# Side-chain swaps in a nanobody against ribosomal protein bS6

The target was small ribosomal subunit protein bS6 from Sphingomonadales.

Target sequence: MAHYEHVFLARQDLSQAQVDALAASATEIIEANDGKVTKTETWGLKNLAYKIERNRKAHFVLLNIEGPGSVVAELERQTRINEDVIRYMTIRMDEPEDGPSVMMRKNDRERKKRSDREERN

Starting nanobody, numbered sequentially rather than by an antibody scheme: QVQLQESGGGLVQAGGSLRLSCAASGITISDKYVAWYRQTPGKQRERIAIIIFGGIKNYVDSVKGRFTISRDDAKNTMYLQMNSLIPEDTAVYYCNLVRSGDGAGITFWGRGTQVTVSS

Predicted structure:
């Protein structure tokens, strides 16, 4: 089991009930994919230091997740298409990859040969 | 070729301060989230500070009130101001960039800088 922190921002014009529904929906996705939400924080409507998709404020929701990496893949897939979510990220909170040398990006490896060269010479 | 270069580490007496810098080359930090991690021998690497979307900062409890993360996008550099240092802060400190929205935690790491706090 790995530990993840997932943070998402919802559009400023949503009601608290709509934000709560987004958090519940994310929890359902996580639980349907062998994950567990160990912490939910709704930080409320916060001012942004810079505009995001025409929002000057956003609703912040944080979830701590335990589960296999596949839970995050499906959560992010569904979150990416949700029009009420303007930004999200997921960070693995335990044993990250050691060093920078072999960080594998599926869509970057064609153009990132120099980072492999720097590490393997 | 992405490089993150930390600087500002070293030996400091308890109660002292250090400012770590991390300069990025080959990648722009302005569209990334920035974080600092630390690691002591025999323990897992710990995220201690992060700036996420909208400029929101988050810290682990052990450093709240003592450490401040910041970024200067024009200089493509992130910082960690560490005040009121205690021996338990002794660790290798790593800067980290996080892409948003894709690929579950795809990140870029610096090489690390040693911070040693003597009692």
């Amino acid at each position: 089991m790995a530990h993840y922190e997932h943070v998402f921002l919802a559009r400023q014009d949503l009601s608290q009930a709509q934000v709560d529904a987004l958090a519940a929906s994310a929890t359902e996705i996580i639980e349907a994919n062998d994950g567990k939400v160990t912490k939910t924080e709704t930080w409320g409507l916060k001012n942004l230091a810079y505009k995001i998709e025409r929002n000057r404020k956003a609703h912040f929701v944080l979830l701590n997740i335990e589960g296999p990496g596949s839970v995050v893949a499906e959560l992010e897939r569904q979150t990416r298409i949700n029009e009420d979510v303007i930004r999200y990220m997921t960070i693995r909170m335990d044993e990250p990859e050691d060093g920078p040398s072999v960080m594998m990006r599926k869509n970057d490896r064609e153009r990132k040969k120099r980072s492999d060269r720097e590490e393997r010479n | 070729q992405v490089q993150l270069q930390e600087s500002g580490g070293g030996l400091v007496q308890a109660g002292g301060s250090l400012r770590l810098s991390c300069a990025a080359s080959g990648i722009t930090i302005s569209d990334k989230y920035v974080a600092w991690y630390r690691q002591t021998p025999g323990k897992q690497r710990e995220r201690i500070a992060i700036i996420i979307f909208g400029g929101i900062k988050n810290y682990v409890d052990s450093v709240k009130g003592r450490f401040t993360i910041s970024r200067d996008d024009a200089k493509n550099t992130m910082y960690l101001q560490m005040n009121s240092l205690i021996p338990e802060d002794t660790a290798v400190y790593y800067c980290n960039l996080v892409r948003s929205g894709d690929g579950a935690g795809i990140t870029f790491w610096g090489r690390g800088t040693q911070v040693t706090v003597s009692s």

All structures and effects on binding described here are computed predictions, and none has been tested by experiment.

## CDR3 and the target strands

The first variant carried A104I in CDR3, where the alanine made a backbone hydrogen bond to target E76. Predicted binding improved, making this the current lead. The binder shifted, and I104 rested against Y4 and R92 on the target's strands. The larger side chain probably buried surface that a methyl group could not reach.

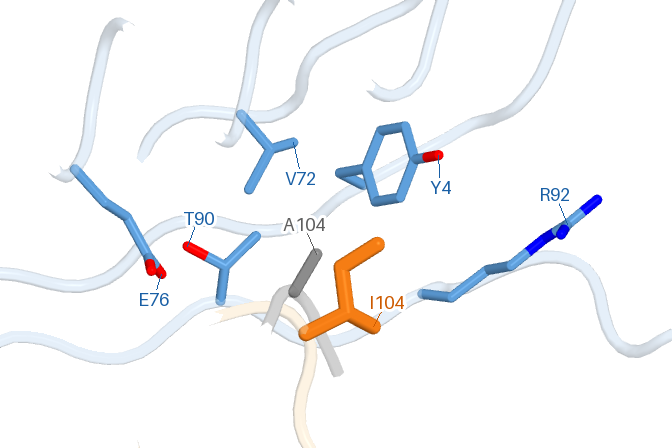
A104I with the old side chain in gray, the new one in orange, and target Y4, V72, E76, T90 and R92 in blue. Throughout, dashed lines are the polar contacts of just the one model drawn; the text follows the consensus of the predictions, so the two can differ.

## The CDR2 and CDR3 loops

G54P+R99W changed a CDR2 glycine whose backbone hydrogen-bonded to target A49 and Y50, and a CDR3 arginine that grazed target R105. The pair was computed to be strongly unfavorable and was dropped. No reliable binding arrangement emerged. Proline restricts the backbone and lacks an amide hydrogen, so it may have disrupted the glycine's bonds, although neither swap was tested alone.

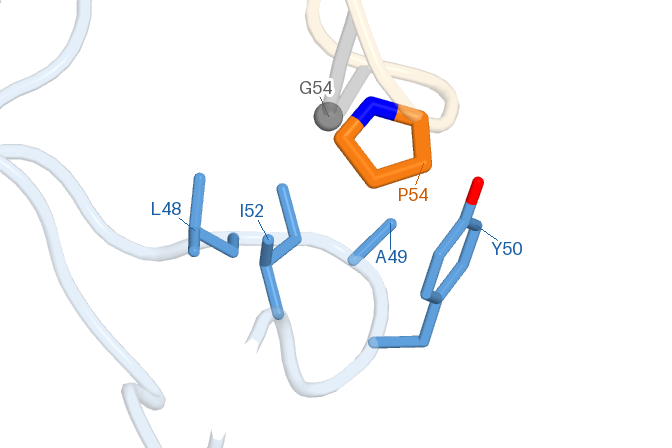
G54P beside target L48, A49, Y50 and I52.

In N58L+G101L+F108P, only the asparagine had held a steady contact, against target W43. The modelled interaction got weaker, and the lead stayed as it was. The binder could not be placed with confidence, so contacts did not reveal which swap was responsible.

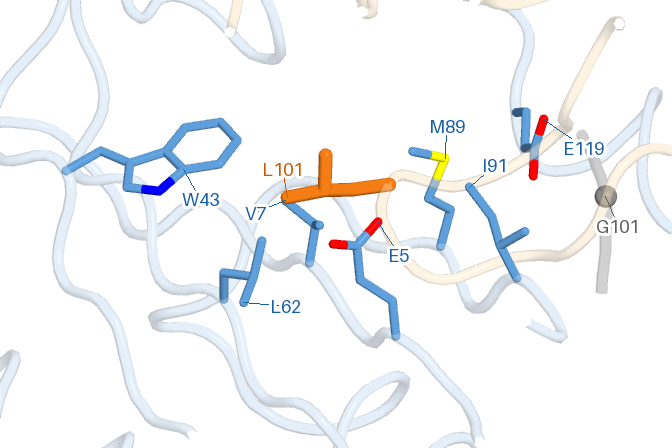
G101L, with the variant laid onto the earlier pose, near target E5, V7, W43, L62, M89 and I91.

F53W enlarged a CDR2 ring that lay on target V7, L9, R87, Y88 and M89. This swap was computed to be favorable and joined the lead. Tryptophan kept the same partners, while a shift brought binder I56 against target L9 and W43, and binder V98 against target M89. The broader indole probably covered this largely nonpolar patch more fully.

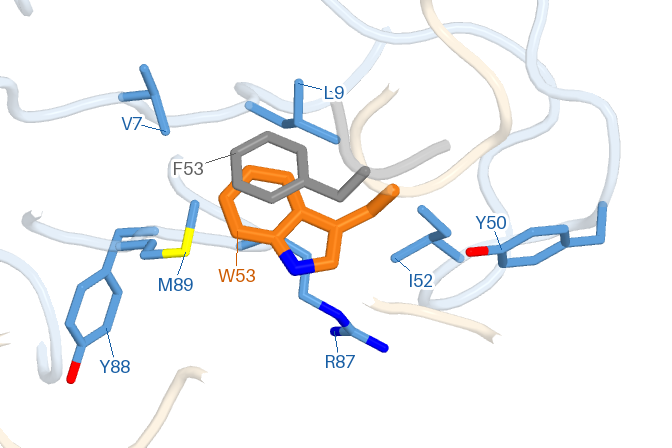
F53W among target V7, L9, R87, Y88 and M89.

Next, I106N replaced a CDR3 isoleucine that only brushed target R114. Predicted binding was reduced, so isoleucine stayed. The asparagine found no lasting partner, and the binder moved. Its framework gained contacts with target H3 and E5, but binder Y33 left target I91, and binder I56 left target L9 and W43. The isoleucine may therefore have mattered indirectly, by shaping its loop.

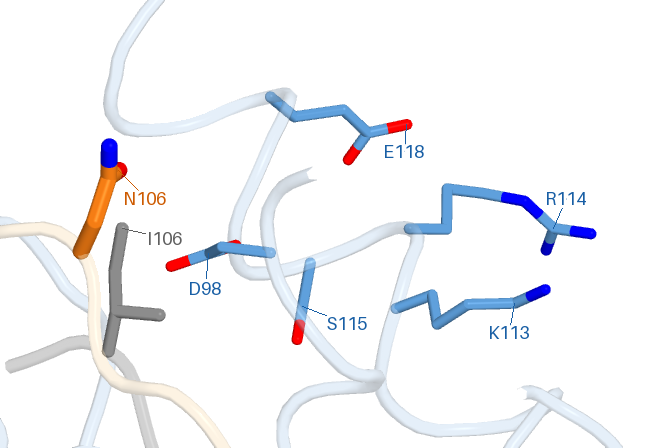
I106N near target K113, R114, S115 and E118.

G55Q+I56V altered neighbors in CDR2. The glycine had lightly touched target Y50, while the isoleucine lay against target L9, W43, K46 and L48. The modelled interaction got stronger, and both swaps were carried forward. Q55 met target A49, and V56 sat against target K46 and F60. In the shifted complex, binder R47 formed a salt bridge with target E41, binder I52 traded target F60 for V7 and W43, and binder G54 lost its backbone bonds. The benefit may have come from this wider rearrangement and could not be assigned to either swap.

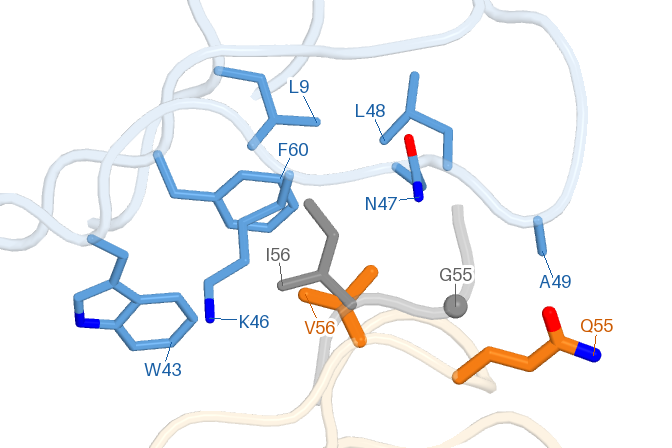
G55Q+I56V with target L9, W43, K46, L48, A49 and F60.

W53Y+K57E+N58V also lay within CDR2. The tryptophan covered target V7, L9, F60 and R87 through M89, the lysine made a backbone hydrogen bond to target K46, and the asparagine bonded to that same residue while touching target W43. Predicted binding fell sharply, and the set was discarded. Y53 retained only target L9, R87 and M89, E57 had no stable partner, and V58 kept only target W43. Reduced ring coverage and the lost bonds to target K46 were both plausible causes.

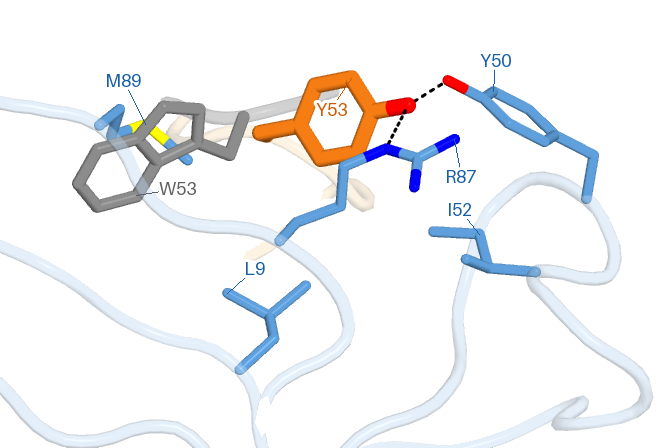
W53Y, with the old binder laid onto the new pose, beside target L9, R87 and M89.

## Around target residues M89 to M93

V56H+T107D+F108V spanned both loops. The valine touched target K46 and F60, the threonine hydrogen-bonded to the backbone of target R92 and leaned on M93, and the phenylalanine had no consistent contact. The combination was computed to be highly unfavorable and was not kept. It gave no dependable pose, leaving the cause open, though a bulkier, more polar histidine might have fitted poorly beside target F60.

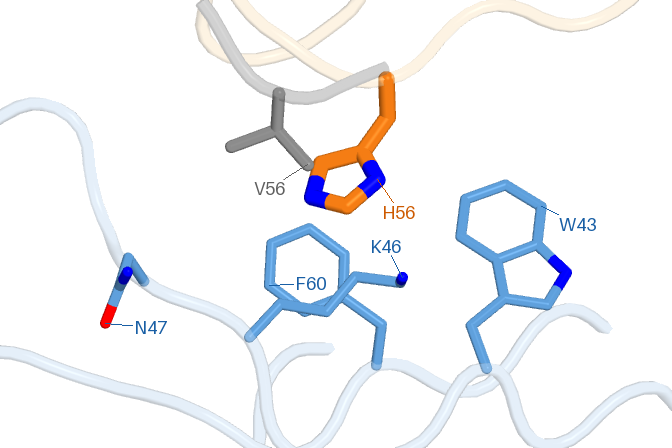
V56H near target W43, K46, N47 and F60.

T107Q changed only the threonine that engaged target R92 and M93. The modelled interaction weakened, and the lead was retained. Glutamine preserved the bond to the R92 backbone but lay on target I91 instead of M93. As the binder shifted, its R47 lost the salt bridge to target E41, and its K57 and N58 lost their bonds to target K46. Accommodating a longer side chain seemed to cost contacts elsewhere.

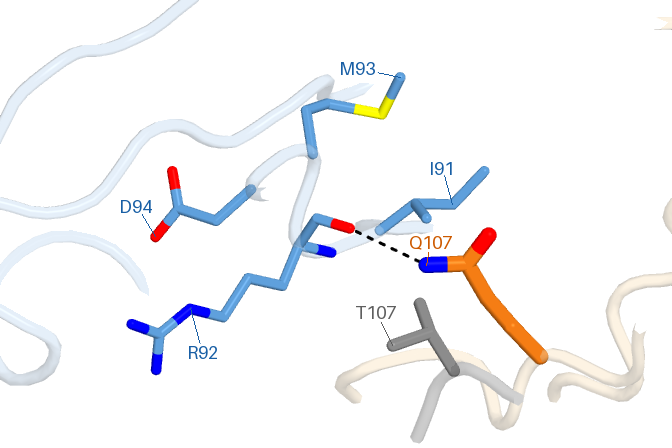
T107Q alongside target I91, R92, M93 and D94.

Y33L+N58W replaced a CDR1 tyrosine that hydrogen-bonded to target E5 and touched E5, M89 and I91, along with the asparagine contacting target W43 and K46. Predicted binding was greatly reduced, and neither swap was adopted. The complex was too uncertain for new contacts to be read. Losing the ring at binder position 33 or crowding position 58 could each have contributed.

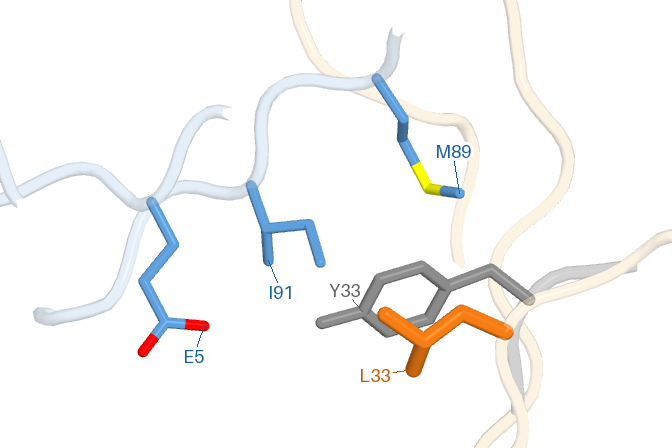
Y33L with target E5, M89 and I91.

With T107R, a long, positively charged side chain replaced the threonine beside target R92 and M93. The swap was computed to be unfavorable, so threonine remained. Arginine kept both contacts, reached target I91 and formed a salt bridge with target E5. However, binder I104 left target Y4, and binder G105 lost its backbone bond to target R92. As with glutamine, extra length may have displaced other parts of the binder, outweighing the local gains.

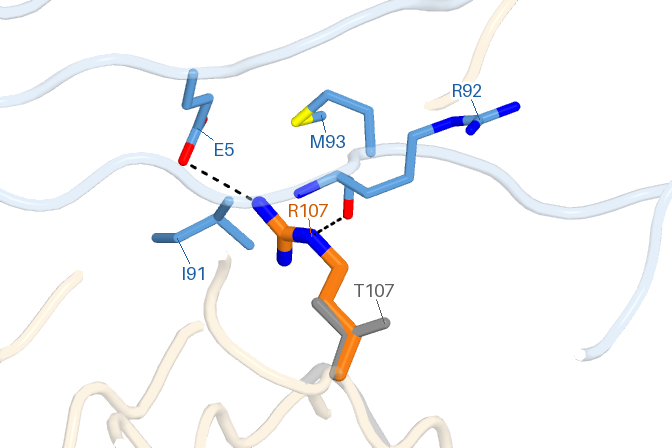
T107R, with the old binder laid onto the new pose, near target E5, I91, R92 and M93.

G105D added a side chain to a CDR3 glycine whose backbone paired with those of target T90 and R92. The modelled interaction became much weaker, and glycine was kept. No trustworthy pose was found. Close backbone pairing probably left little room for a side chain, particularly a charged one that is costly to remove from water.

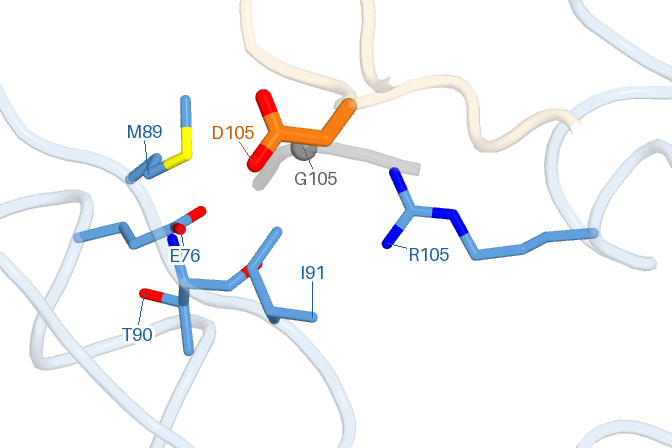
G105D near target E76, M89, T90 and I91.

## The three CDRs and the target's sheet

Q55D+S100R changed a glutamine resting on target A49 and a serine that skimmed target M89. Predicted binding improved, and this variant became the current lead. D55 still touched target A49, while R100 made fuller contact with target M89. Binder Y33 lost its bond to target E5 and its contact with target I91. Arginine's long aliphatic stem may have supplied useful packing, but its effect was not separated from that of the aspartate.

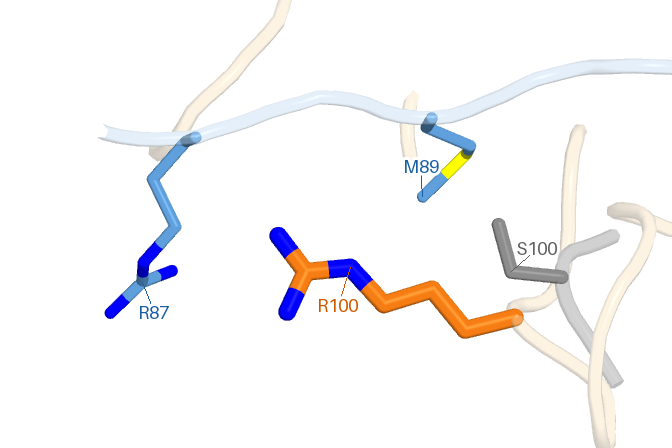
S100R beside target R87 and M89.

Y33F+I52Y+G103T placed a swap in each CDR. The tyrosine had touched target M89, the isoleucine lay on target V7 and W43, and the glycine grazed target T90. Together the swaps were computed to be favorable, and all entered the lead. F33 contacted target V7, M89 and I91. Y52 hydrogen-bonded to target E5 and spread across E5, V7, W43 and F60, whereas T103 made only glancing contacts. Binder G54 also regained its bonds to target A49 and Y50, though some contacts, including the salt bridge to target E41, were lost. The two rings plausibly covered the sheet better, with position 52 now supplying a hydroxyl to the glutamate.

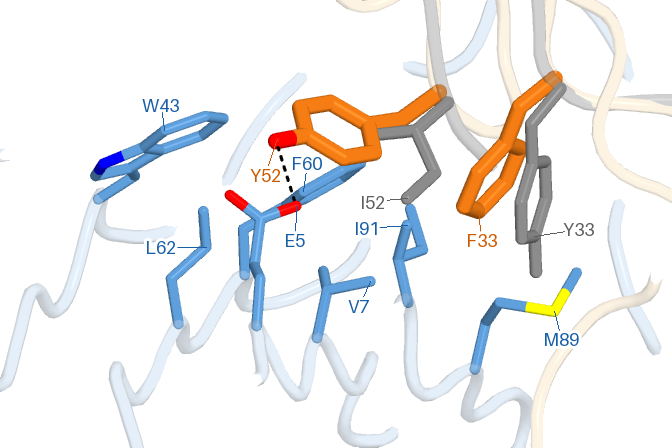
Y33F+I52Y, with the old binder laid onto the new pose, among target E5, V7, W43, F60, M89 and I91.

V98I lengthened a CDR3 side chain lying on target M89 and I91. Predicted binding was essentially unchanged, and the lead kept valine. Isoleucine touched the same residues, suggesting that its extra carbon found little more to bury.

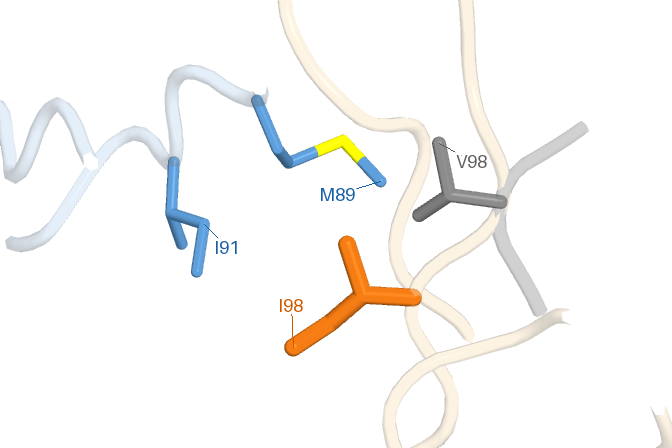
V98I against target M89 and I91.

F33L+Y52L exchanged two rings for leucines. The phenylalanine had covered target V7, M89 and I91, and the tyrosine had engaged target E5, V7, W43 and F60. The modelled interaction got weaker, so both rings stayed. L33 reached only target M89, and L52 kept its nonpolar partners but lost target E5. Hydrophobicity alone apparently could not replace the rings' reach and the tyrosine's hydrogen bond, although each swap's share was unresolved.

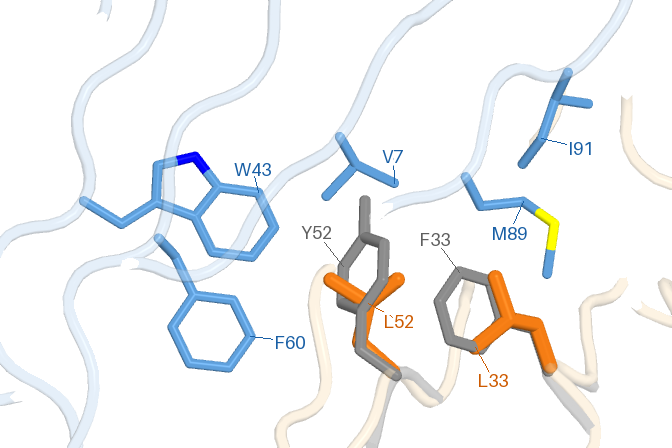
F33L+Y52L, with the old binder laid onto the new pose, near target V7, W43, F60, M89 and I91.

## The whole interface

The best design combined Y33F+I52Y+F53W+G55D+I56V+S100R+G103T+A104I. Its predicted binding was far better than that of the starting nanobody, and its interface was modelled with confidence.

Final sequence: QVQLQESGGGLVQAGGSLRLSCAASGITISDKFVAWYRQTPGKQRERIAIIYWGDVKNYVDSVKGRFTISRDDAKNTMYLQMNSLIPEDTAVYYCNLVRRGDTIGITFWGRGTQVTVSS

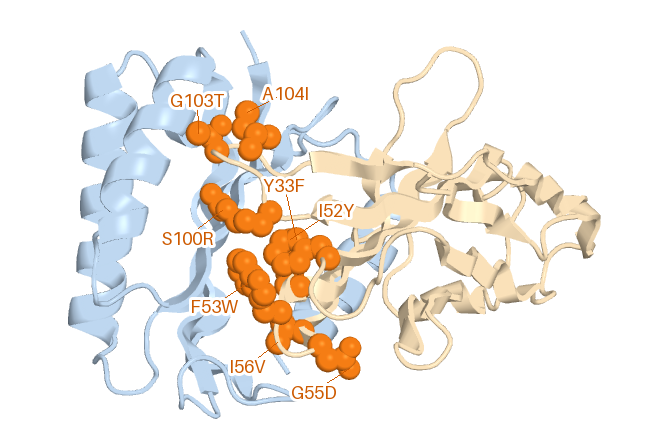
The final complex, with the target in pale blue, the binder in pale orange, and side chains that differ from the start as orange spheres.

The predictions favored aromatic coverage of the target's strands: binder W53 over target V7, L9 and R87 through M89, binder F33 over target V7, M89 and I91, and binder Y52 over target W43 and F60 with a hydrogen bond to target E5. Aliphatic side chains completed the packing, with valine at binder position 56, valine or isoleucine at 98, and isoleucine at 104. In the final model, binder R47 and R100 formed salt bridges with target E5 and E76, respectively. Of the adopted swaps, only A104I and F53W were supported individually.

The predictions also favored keeping glycine where the binder's backbone paired with the target's, at position 105 and, less certainly, 54. They argued against long side chains at binder position 107 and asparagine at 106. Leucine at 33 and replacements of binder N58 also merited caution, although they appeared only alongside other swaps.